The target is a peptidase M15A C-terminal domain-containing protein from Actinomycetota, and the sequence shown may be just one domain of it. The binding site combines two helical stretches with neighboring loops and strand residues.

Target sequence: MINIYPGGRDDIAKDKVDVRVLATISYLRETFGQVTVSCLISGHRLYARPGVVSAHIYGHAVDIAGLGNTSITGHQQPGGLTEAAVRDILLLPGEVMPKQVISLLGLGGPSFPLANHYDHIHIGW

The binder is a nanobody, numbered sequentially along its chain, and it starts as: QVQLVESGGGSAQPGGSLRLSCAVSGSISSIFHIGWFRQAPGKQRELVARIKRIGGIINYADSVKGRFTISRDNGWNTVYLQSNSLKPEDSAVYYCNVLTKDRSTRKWDSYWGQGTQVTVSS

Folding the sequences together gives this model.
Amino acid sequence: MINIYPGGRDDIAKDKVDVRVLATISYLRETFGQVTVSCLISGHRLYARPGVVSAHIYGHAVDIAGLGNTSITGHQQPGGLTEAAVRDILLLPGEVMPKQVISLLGLGGPSFPLANHYDHIHIGW
Amino acid sequence: QVQLVESGGGSAQPGGSLRLSCAVSGSISSIFHIGWFRQAPGKQRELVARIKRIGGIINYADSVKGRFTISRDNGWNTVYLQSNSLKPEDSAVYYCNVLTKDRSTRKWDSYWGQGTQVTVSS
Repeated sequence: MINIYPGGRDDIAKDKVDVRVLATISYLRETFGQVTVSCLISGHRLYARPGVVSAHIYGHAVDIAGLGNTSITGHQQPGGLTEAAVRDILLLPGEVMPKQVISLLGLGGPSFPLANHYDHIHIGW
Repeated sequence: QVQLVESGGGSAQPGGSLRLSCAVSGSISSIFHIGWFRQAPGKQRELVARIKRIGGIINYADSVKGRFTISRDNGWNTVYLQSNSLKPEDSAVYYCNVLTKDRSTRKWDSYWGQGTQVTVSS
């Protein structure tokens, strides 16, 4: 099951979302059974930071708020669900490998921590 | 619903070997992955190696690749870490960890052993 807010479902229906984003969402759903998408394109602000257009706007990012029936909030401890998910993302082939996997965890490569990612995993290309 | 008991820790010389064991009991079928983490003083607990029950995919930390080998028995009752070519940097408390998914509630849980000390002399 993939739980996506209405705007995000519309983004996918209009073919606005990069195939690597869709493949990664499907991979997480197959591995963890359920995925909750809190952000794709619709509803995101234009700039990630001053002068930097958000990868979400180009359909090159996704925010994951839940895996299985478990929220990312409060579940980013070592050995837990979020760590397992980030490690599985880092196993993706180079053609699909994200440029950014942002959470509270810094597991190397694309995975680095930002404090405002307490409630989701940001995956960007 | 899973219990973990580590053994096999101790002291080693540089270049030596230790074999860590994790006895696993309880709901084996709920295991998603099992693995070894370690924690040195003043550092965060880090993954050393894990093995996924379905598909058998293994991950190693870069710092141990080629030196450490994770393995398990056929029943998933014991998981091993063969730690070869030990370095002083490998000194840490080693913890067995299991991540489970309950098939009926679909709840994810994580369980830890008590830890076993590995000390490699400098």

All structures and binding effects described here come from computation rather than measurement. Each candidate adds mutations to the template, the best design up to that point, and is compared with it.

What happens with p.Lys52Ala/p.Asn59Val? In the binder's CDR2, Lys52 forms a salt bridge with target Asp88, and Asn59 rests against target Leu91. Predicted affinity decreases sharply, and no reliable binding pose emerges. Losing the charge pair is a plausible cause, though the two mutations cannot be judged separately.

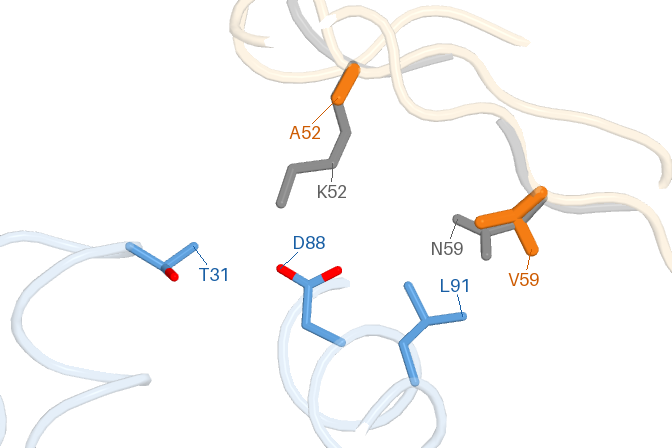
The p.Lys52Ala/p.Asn59Val candidate is laid onto the template's pose near target Thr31, Asp88 and Leu91, with old side chains gray, new ones orange and target residues blue. In every panel, a dashed line is a polar contact in that particular model; a bond that most other predictions lack is treated as absent in the text.

Can p.Lys52His, on its own, stand in for the lysine that pairs with target Asp88? This candidate is predicted to bind far worse and cannot be placed with confidence. Histidine is shorter and mostly uncharged at neutral pH, so the aspartate probably needs a long, positive partner here.

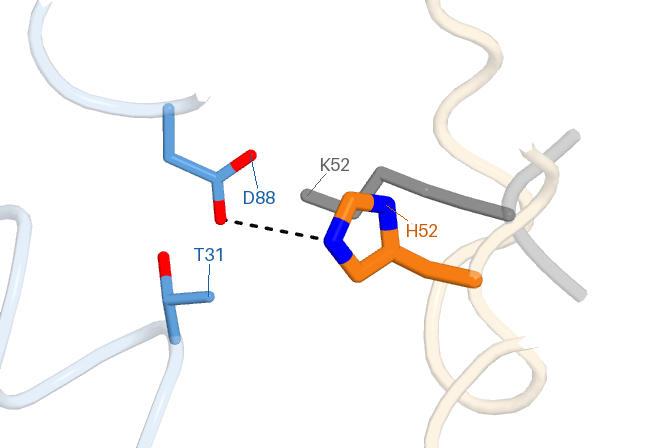
The p.Lys52His mutation is shown with target Thr31 and Asp88.

What does p.Leu99Gly do in CDR3, where the leucine lies against target Gly80 and Leu81? Computed binding goes down steeply, with no dependable pose. Glycine removes the whole side chain, which likely uncovers a hydrophobic patch and may loosen the loop.

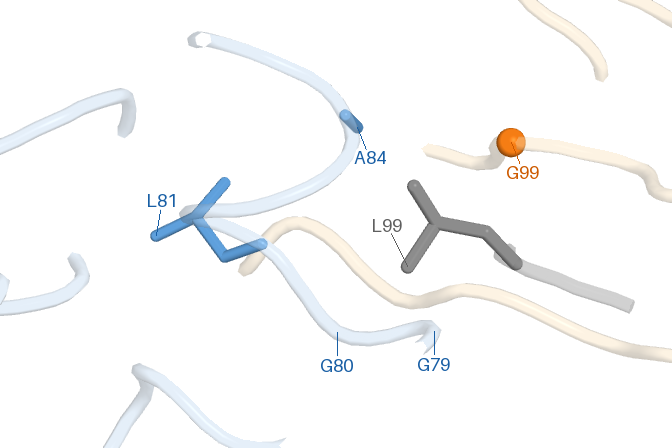
Target Gly79, Gly80, Leu81 and Ala84 are drawn around p.Leu99Gly.

How does p.Phe32Ile fare, given that this CDR1 phenylalanine touches the target's Thr31 and the target's own Phe32? The mutation is predicted to be very harmful, and the complex becomes uncertain. Isoleucine is still hydrophobic, which suggests that the reach and flat face of the ring matter.

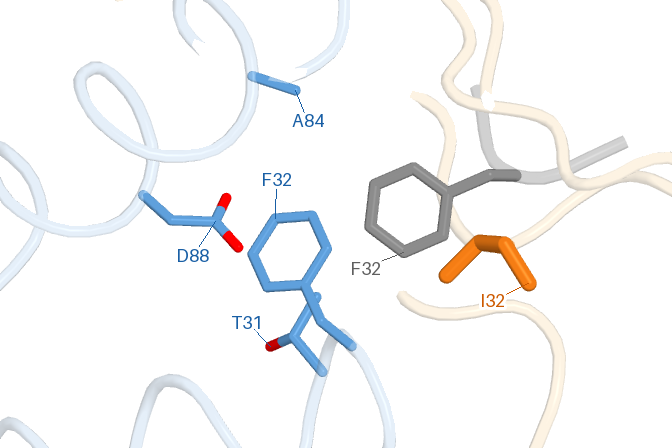
The p.Phe32Ile mutation appears with target Thr31, Phe32, Ala84 and Asp88.

What about p.Arg50Leu/p.Asn59Arg, which replaces the other CDR2 partner of target Asp88 along with the asparagine beside target Leu91? Predicted affinity decreases greatly, and no convincing pose is found. An arginine at 59 apparently cannot make up for the salt bridge lost at 50, although it could also be harmful itself. The starting design remains the template.

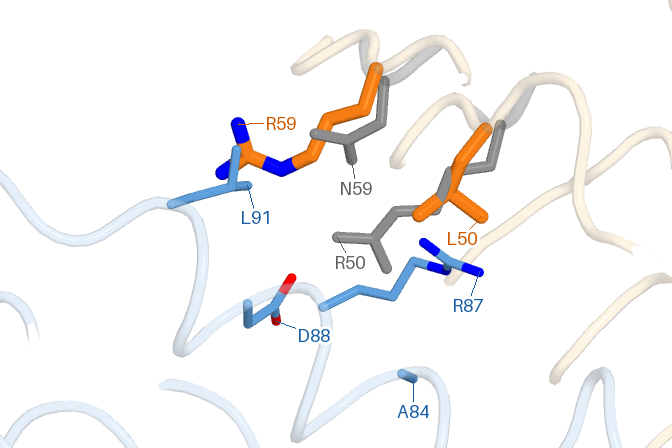
The p.Arg50Leu/p.Asn59Arg candidate is overlaid on the template's pose by target Ala84, Arg87, Asp88 and Leu91.

Does p.Ile34Val/p.Ile54Arg matter, when neither isoleucine, in CDR1 or CDR2, keeps a steady contact with the target? The pair is predicted to bind far better and becomes the template. Neither new residue makes a steady contact either, while a hydrogen bond to the backbone of target Gly79 passes from binder Ser110 to binder Asn97. The contacts do not explain so large a gain, and neither mutation can take the credit alone.

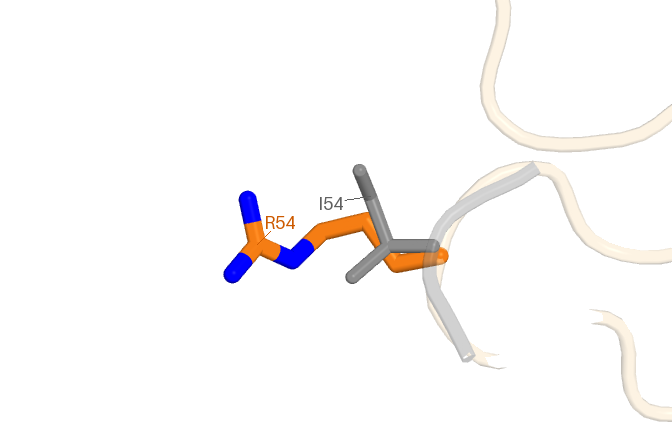
The p.Ile54Arg mutation is shown with no target residue close enough to draw.

What follows from p.Trp108Tyr in CDR3? The tryptophan sits against target Phe32, Thr70 and Leu81, and its backbone hydrogen-bonds to Thr70. Computed binding goes up, and this candidate is the new template. Tyrosine keeps those contacts, reaches target Leu67 and adds a hydrogen bond to the backbone of target Phe32. A slimmer ring with a polar tip seems to suit this hydrophobic spot edged by backbone. Elsewhere, binder Arg54 now hydrogen-bonds to the backbone of target Glu30, and binder Lys107 meets target Asn69.

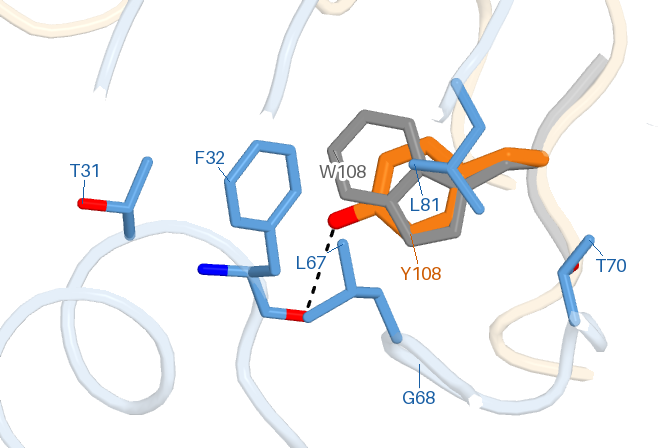
Target Phe32, Leu67, Thr70 and Leu81 are among the residues drawn around p.Trp108Tyr.

What is the effect of p.His33Gln, at a CDR1 histidine that leans on target Ala84? Predicted affinity increases, so the mutation joins the template. Glutamine only grazes Ala84, but binder Asn59 regains contact with target Leu91, and binder Ser110 recovers its hydrogen bond to target Gly79. Trading the ring for a flexible side chain may let the surrounding interface settle.

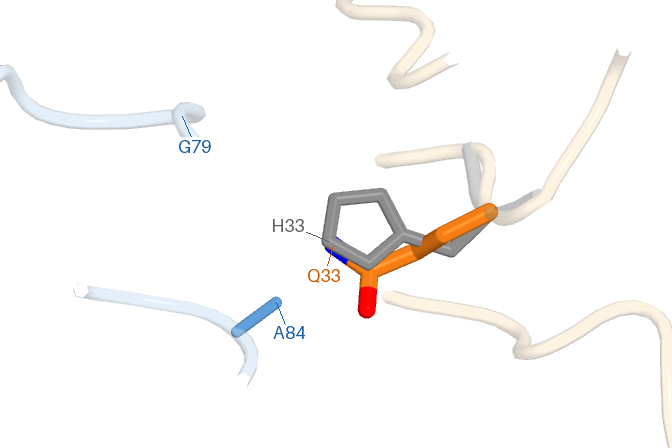
The p.His33Gln mutation is shown near target Gly79 and Ala84.

How does p.Lys107Asn affect CDR3, where the lysine rests on target Asn69? It is predicted to be harmless but no improvement, and the template keeps lysine. Asparagine just brushes target Asn69 and Thr70, while binder Arg106 moves against Asn69, perhaps making up the difference.

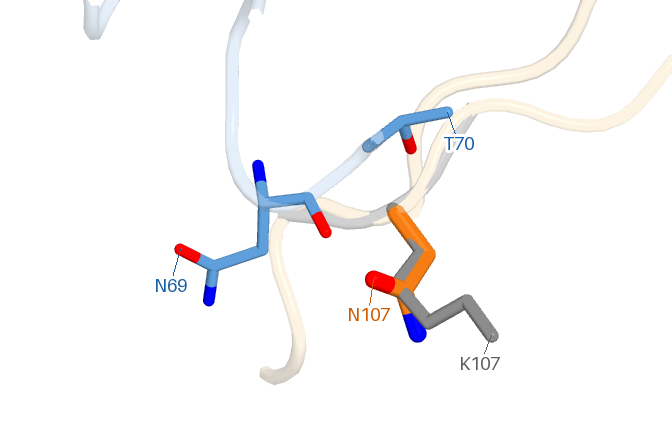
The p.Lys107Asn mutation appears beside target Asn69 and Thr70.

What comes of p.Arg54Asn, now that this arginine has both a salt bridge with target Glu30 and a hydrogen bond to its backbone? Computed binding stays about level, and the template is unchanged. Asparagine makes no lasting target contact, so the bonds to Glu30 seem to contribute little, perhaps because water competes for them.

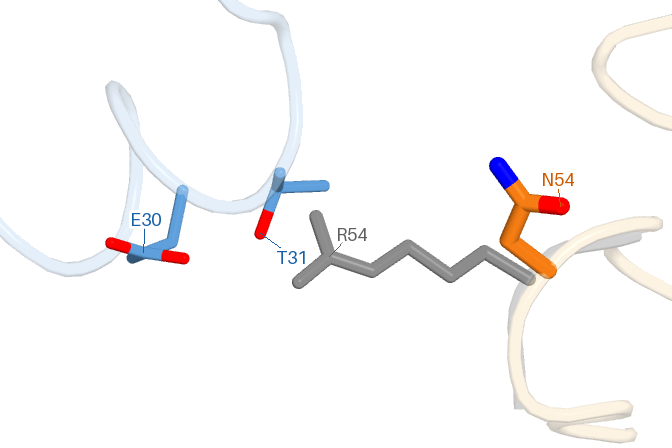
Target Glu30 and Thr31 are drawn with p.Arg54Asn.

How is p.Asn97Arg received at the base of CDR3, where the asparagine lies against target Gly79? The candidate is predicted to bind much worse, with no trustworthy pose. The target's glycine-rich loop comes close here and probably leaves no room for a long, charged side chain.

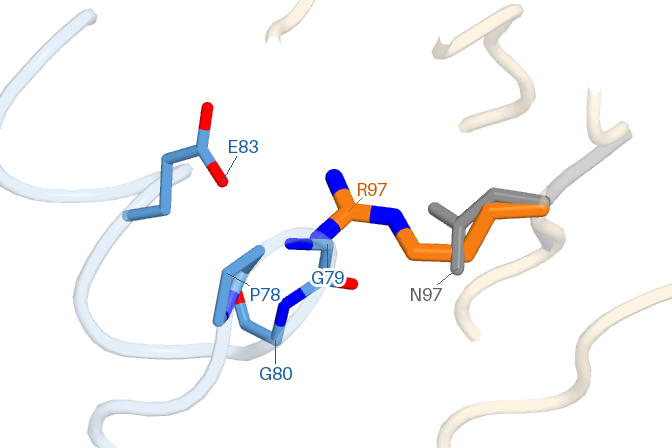
The p.Asn97Arg candidate is placed on the template's pose by target Pro78, Gly79, Gly80 and Glu83.

What does p.Tyr108Arg bring? The template's tyrosine touches target Phe32, Leu67, Gly68, Thr70 and Leu81, with hydrogen bonds to Thr70 and the Phe32 backbone. Predicted affinity decreases drastically, and the pose is no longer reliable. Arginine can donate hydrogen bonds, but it likely puts a charge among hydrophobic residues that favor an aromatic ring.

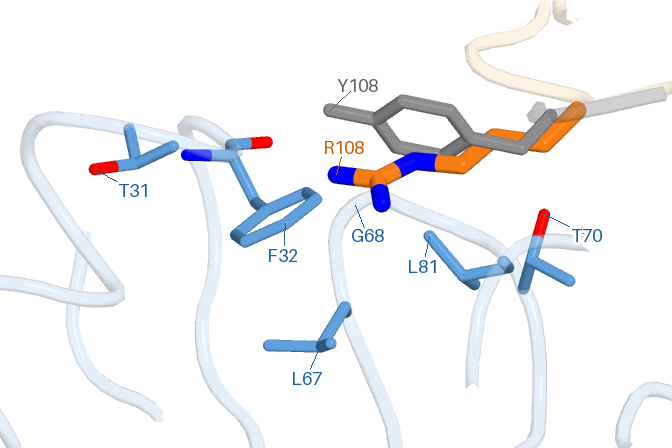
The p.Tyr108Arg candidate is laid onto the template's pose among target Phe32, Leu67, Thr70 and Leu81.

And p.Tyr108Trp, which puts the original residue back among those same target neighbors? Computed binding goes down, though less than with arginine, so tyrosine stays. Tryptophan keeps target Phe32, Thr70 and Leu81 but loses Leu67, Gly68 and the hydrogen bond to the Phe32 backbone. Binder Arg106, Lys107 and Ser110 also let go of target Gln34, Asn69 and Gly79, respectively. The bulkier ring may shift this stretch of CDR3.

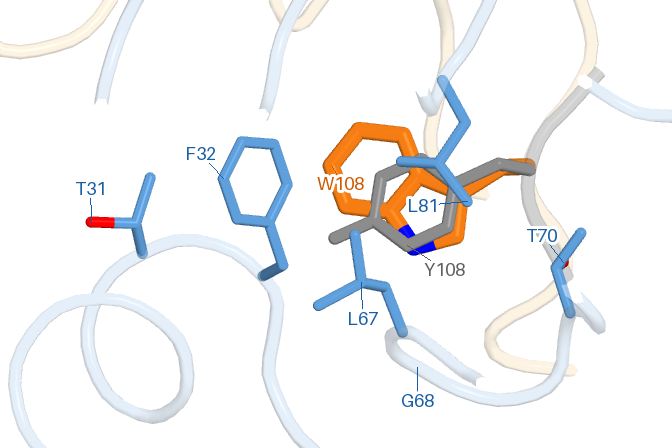
The p.Tyr108Trp mutation is shown with target Phe32, Leu67, Gly68, Thr70 and Leu81.

What if p.Arg54Phe puts a ring in place of the arginine bonded to target Glu30? Predicted affinity is essentially unchanged, and arginine is retained. Phenylalanine finds no steady contact, and binder Phe37 slips off target Pro78. With three very different residues performing alike at 54, the earlier gain may stem from Val34 or from removing Ile54, rather than from arginine itself.

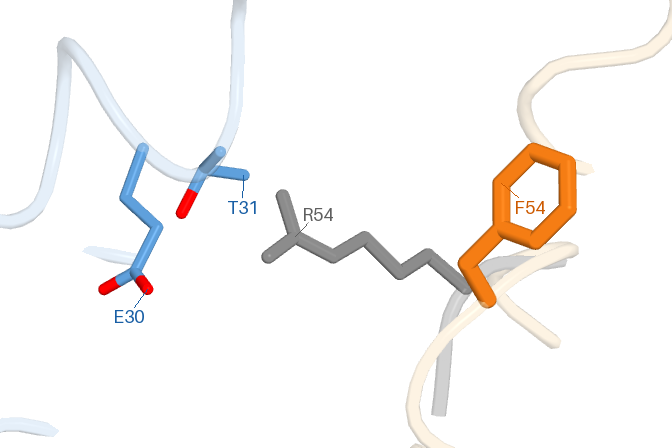
The p.Arg54Phe mutation appears near target Glu30 and Thr31.

What does p.Ser110Leu change, where the CDR3 serine hydrogen-bonds to the backbone of target Gly79? It is predicted to bind about as well and is not carried forward. Leucine trades the bond for packing against target Gly79 and Gly80, while binder Phe37 and Trp112 lose target Pro78 and binder Asn97 loses Gly79. The gains and losses appear to cancel.

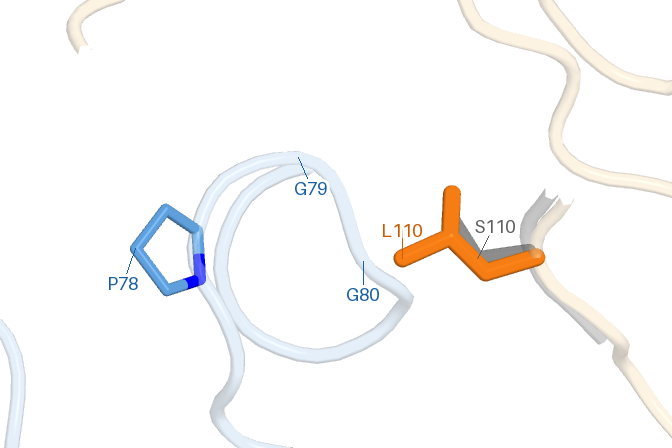
Target Pro78, Gly79 and Gly80 are drawn beside p.Ser110Leu.

How does p.Leu99Asp do at the leucine that covers target Gly80 and Leu81? It is predicted to be severely harmful, leaving no credible pose. Burying a carboxylate there is probably costly, and together with the glycine result this points to a need for hydrophobic bulk.

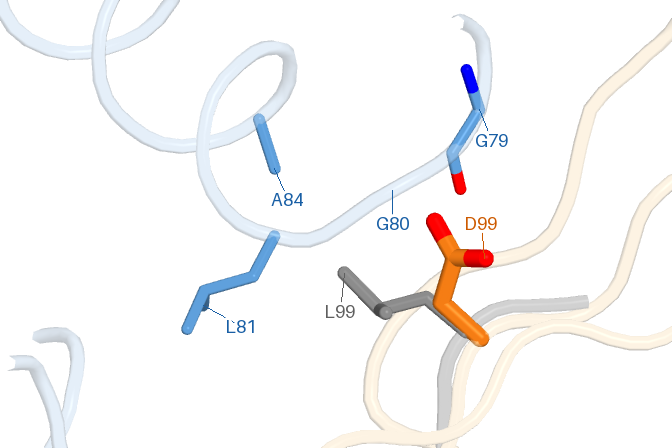
The p.Leu99Asp candidate is overlaid on the template's pose near target Gly79, Gly80, Leu81 and Ala84.

Which design comes out best overall? It carries p.His33Gln/p.Ile34Val/p.Ile54Arg/p.Trp108Tyr, has a confidently modelled interface and is predicted to bind far better than the starting design.

Its sequence is: QVQLVESGGGSAQPGGSLRLSCAVSGSISSIFQVGWFRQAPGKQRELVARIKRRGGIINYADSVKGRFTISRDNGWNTVYLQSNSLKPEDSAVYYCNVLTKDRSTRKYDSYWGQGTQVTVSS

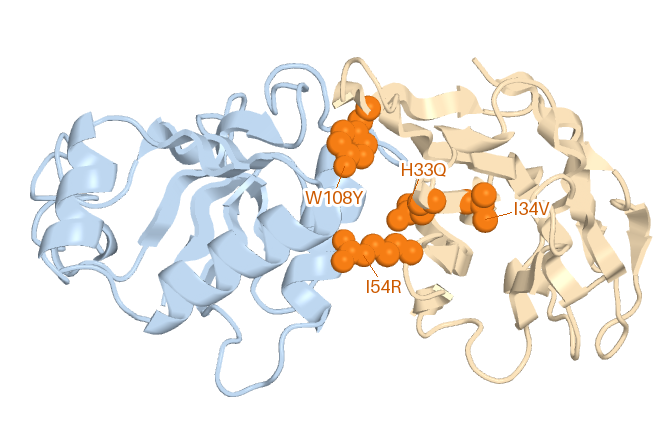
The whole final complex is shown with the target pale blue, the binder pale orange and the side chains that differ from the start as orange spheres.

So what does this target want from a binder? The predictions favor long, positive side chains facing target Asp88, supplied by Lys52 and probably Arg50, which was changed only in a pair. They also favor covering the hydrophobic surface around target Phe32 and Leu81 with an aromatic ring at binder 32, leucine at 99 and tyrosine at 108, where a ring and a hydroxyl can serve together. Against the target's Pro78 to Gly80 loop, a compact residue such as binder Asn97 is preferred, next to the framework contacts of Phe37 and Trp112, which were not varied.

Glutamine is favored over histidine at binder 33, and Val34 is worth keeping with Arg54, although the reason for their joint benefit is unclear. Binder positions 54, 107 and 110 tolerate the substitutions tried on the improved template. The predictions argue against weakening the charge pairs with target Asp88, removing the ring at binder 32 or the side chain at 99, and placing charged residues like those tried at 97, 99 or 108.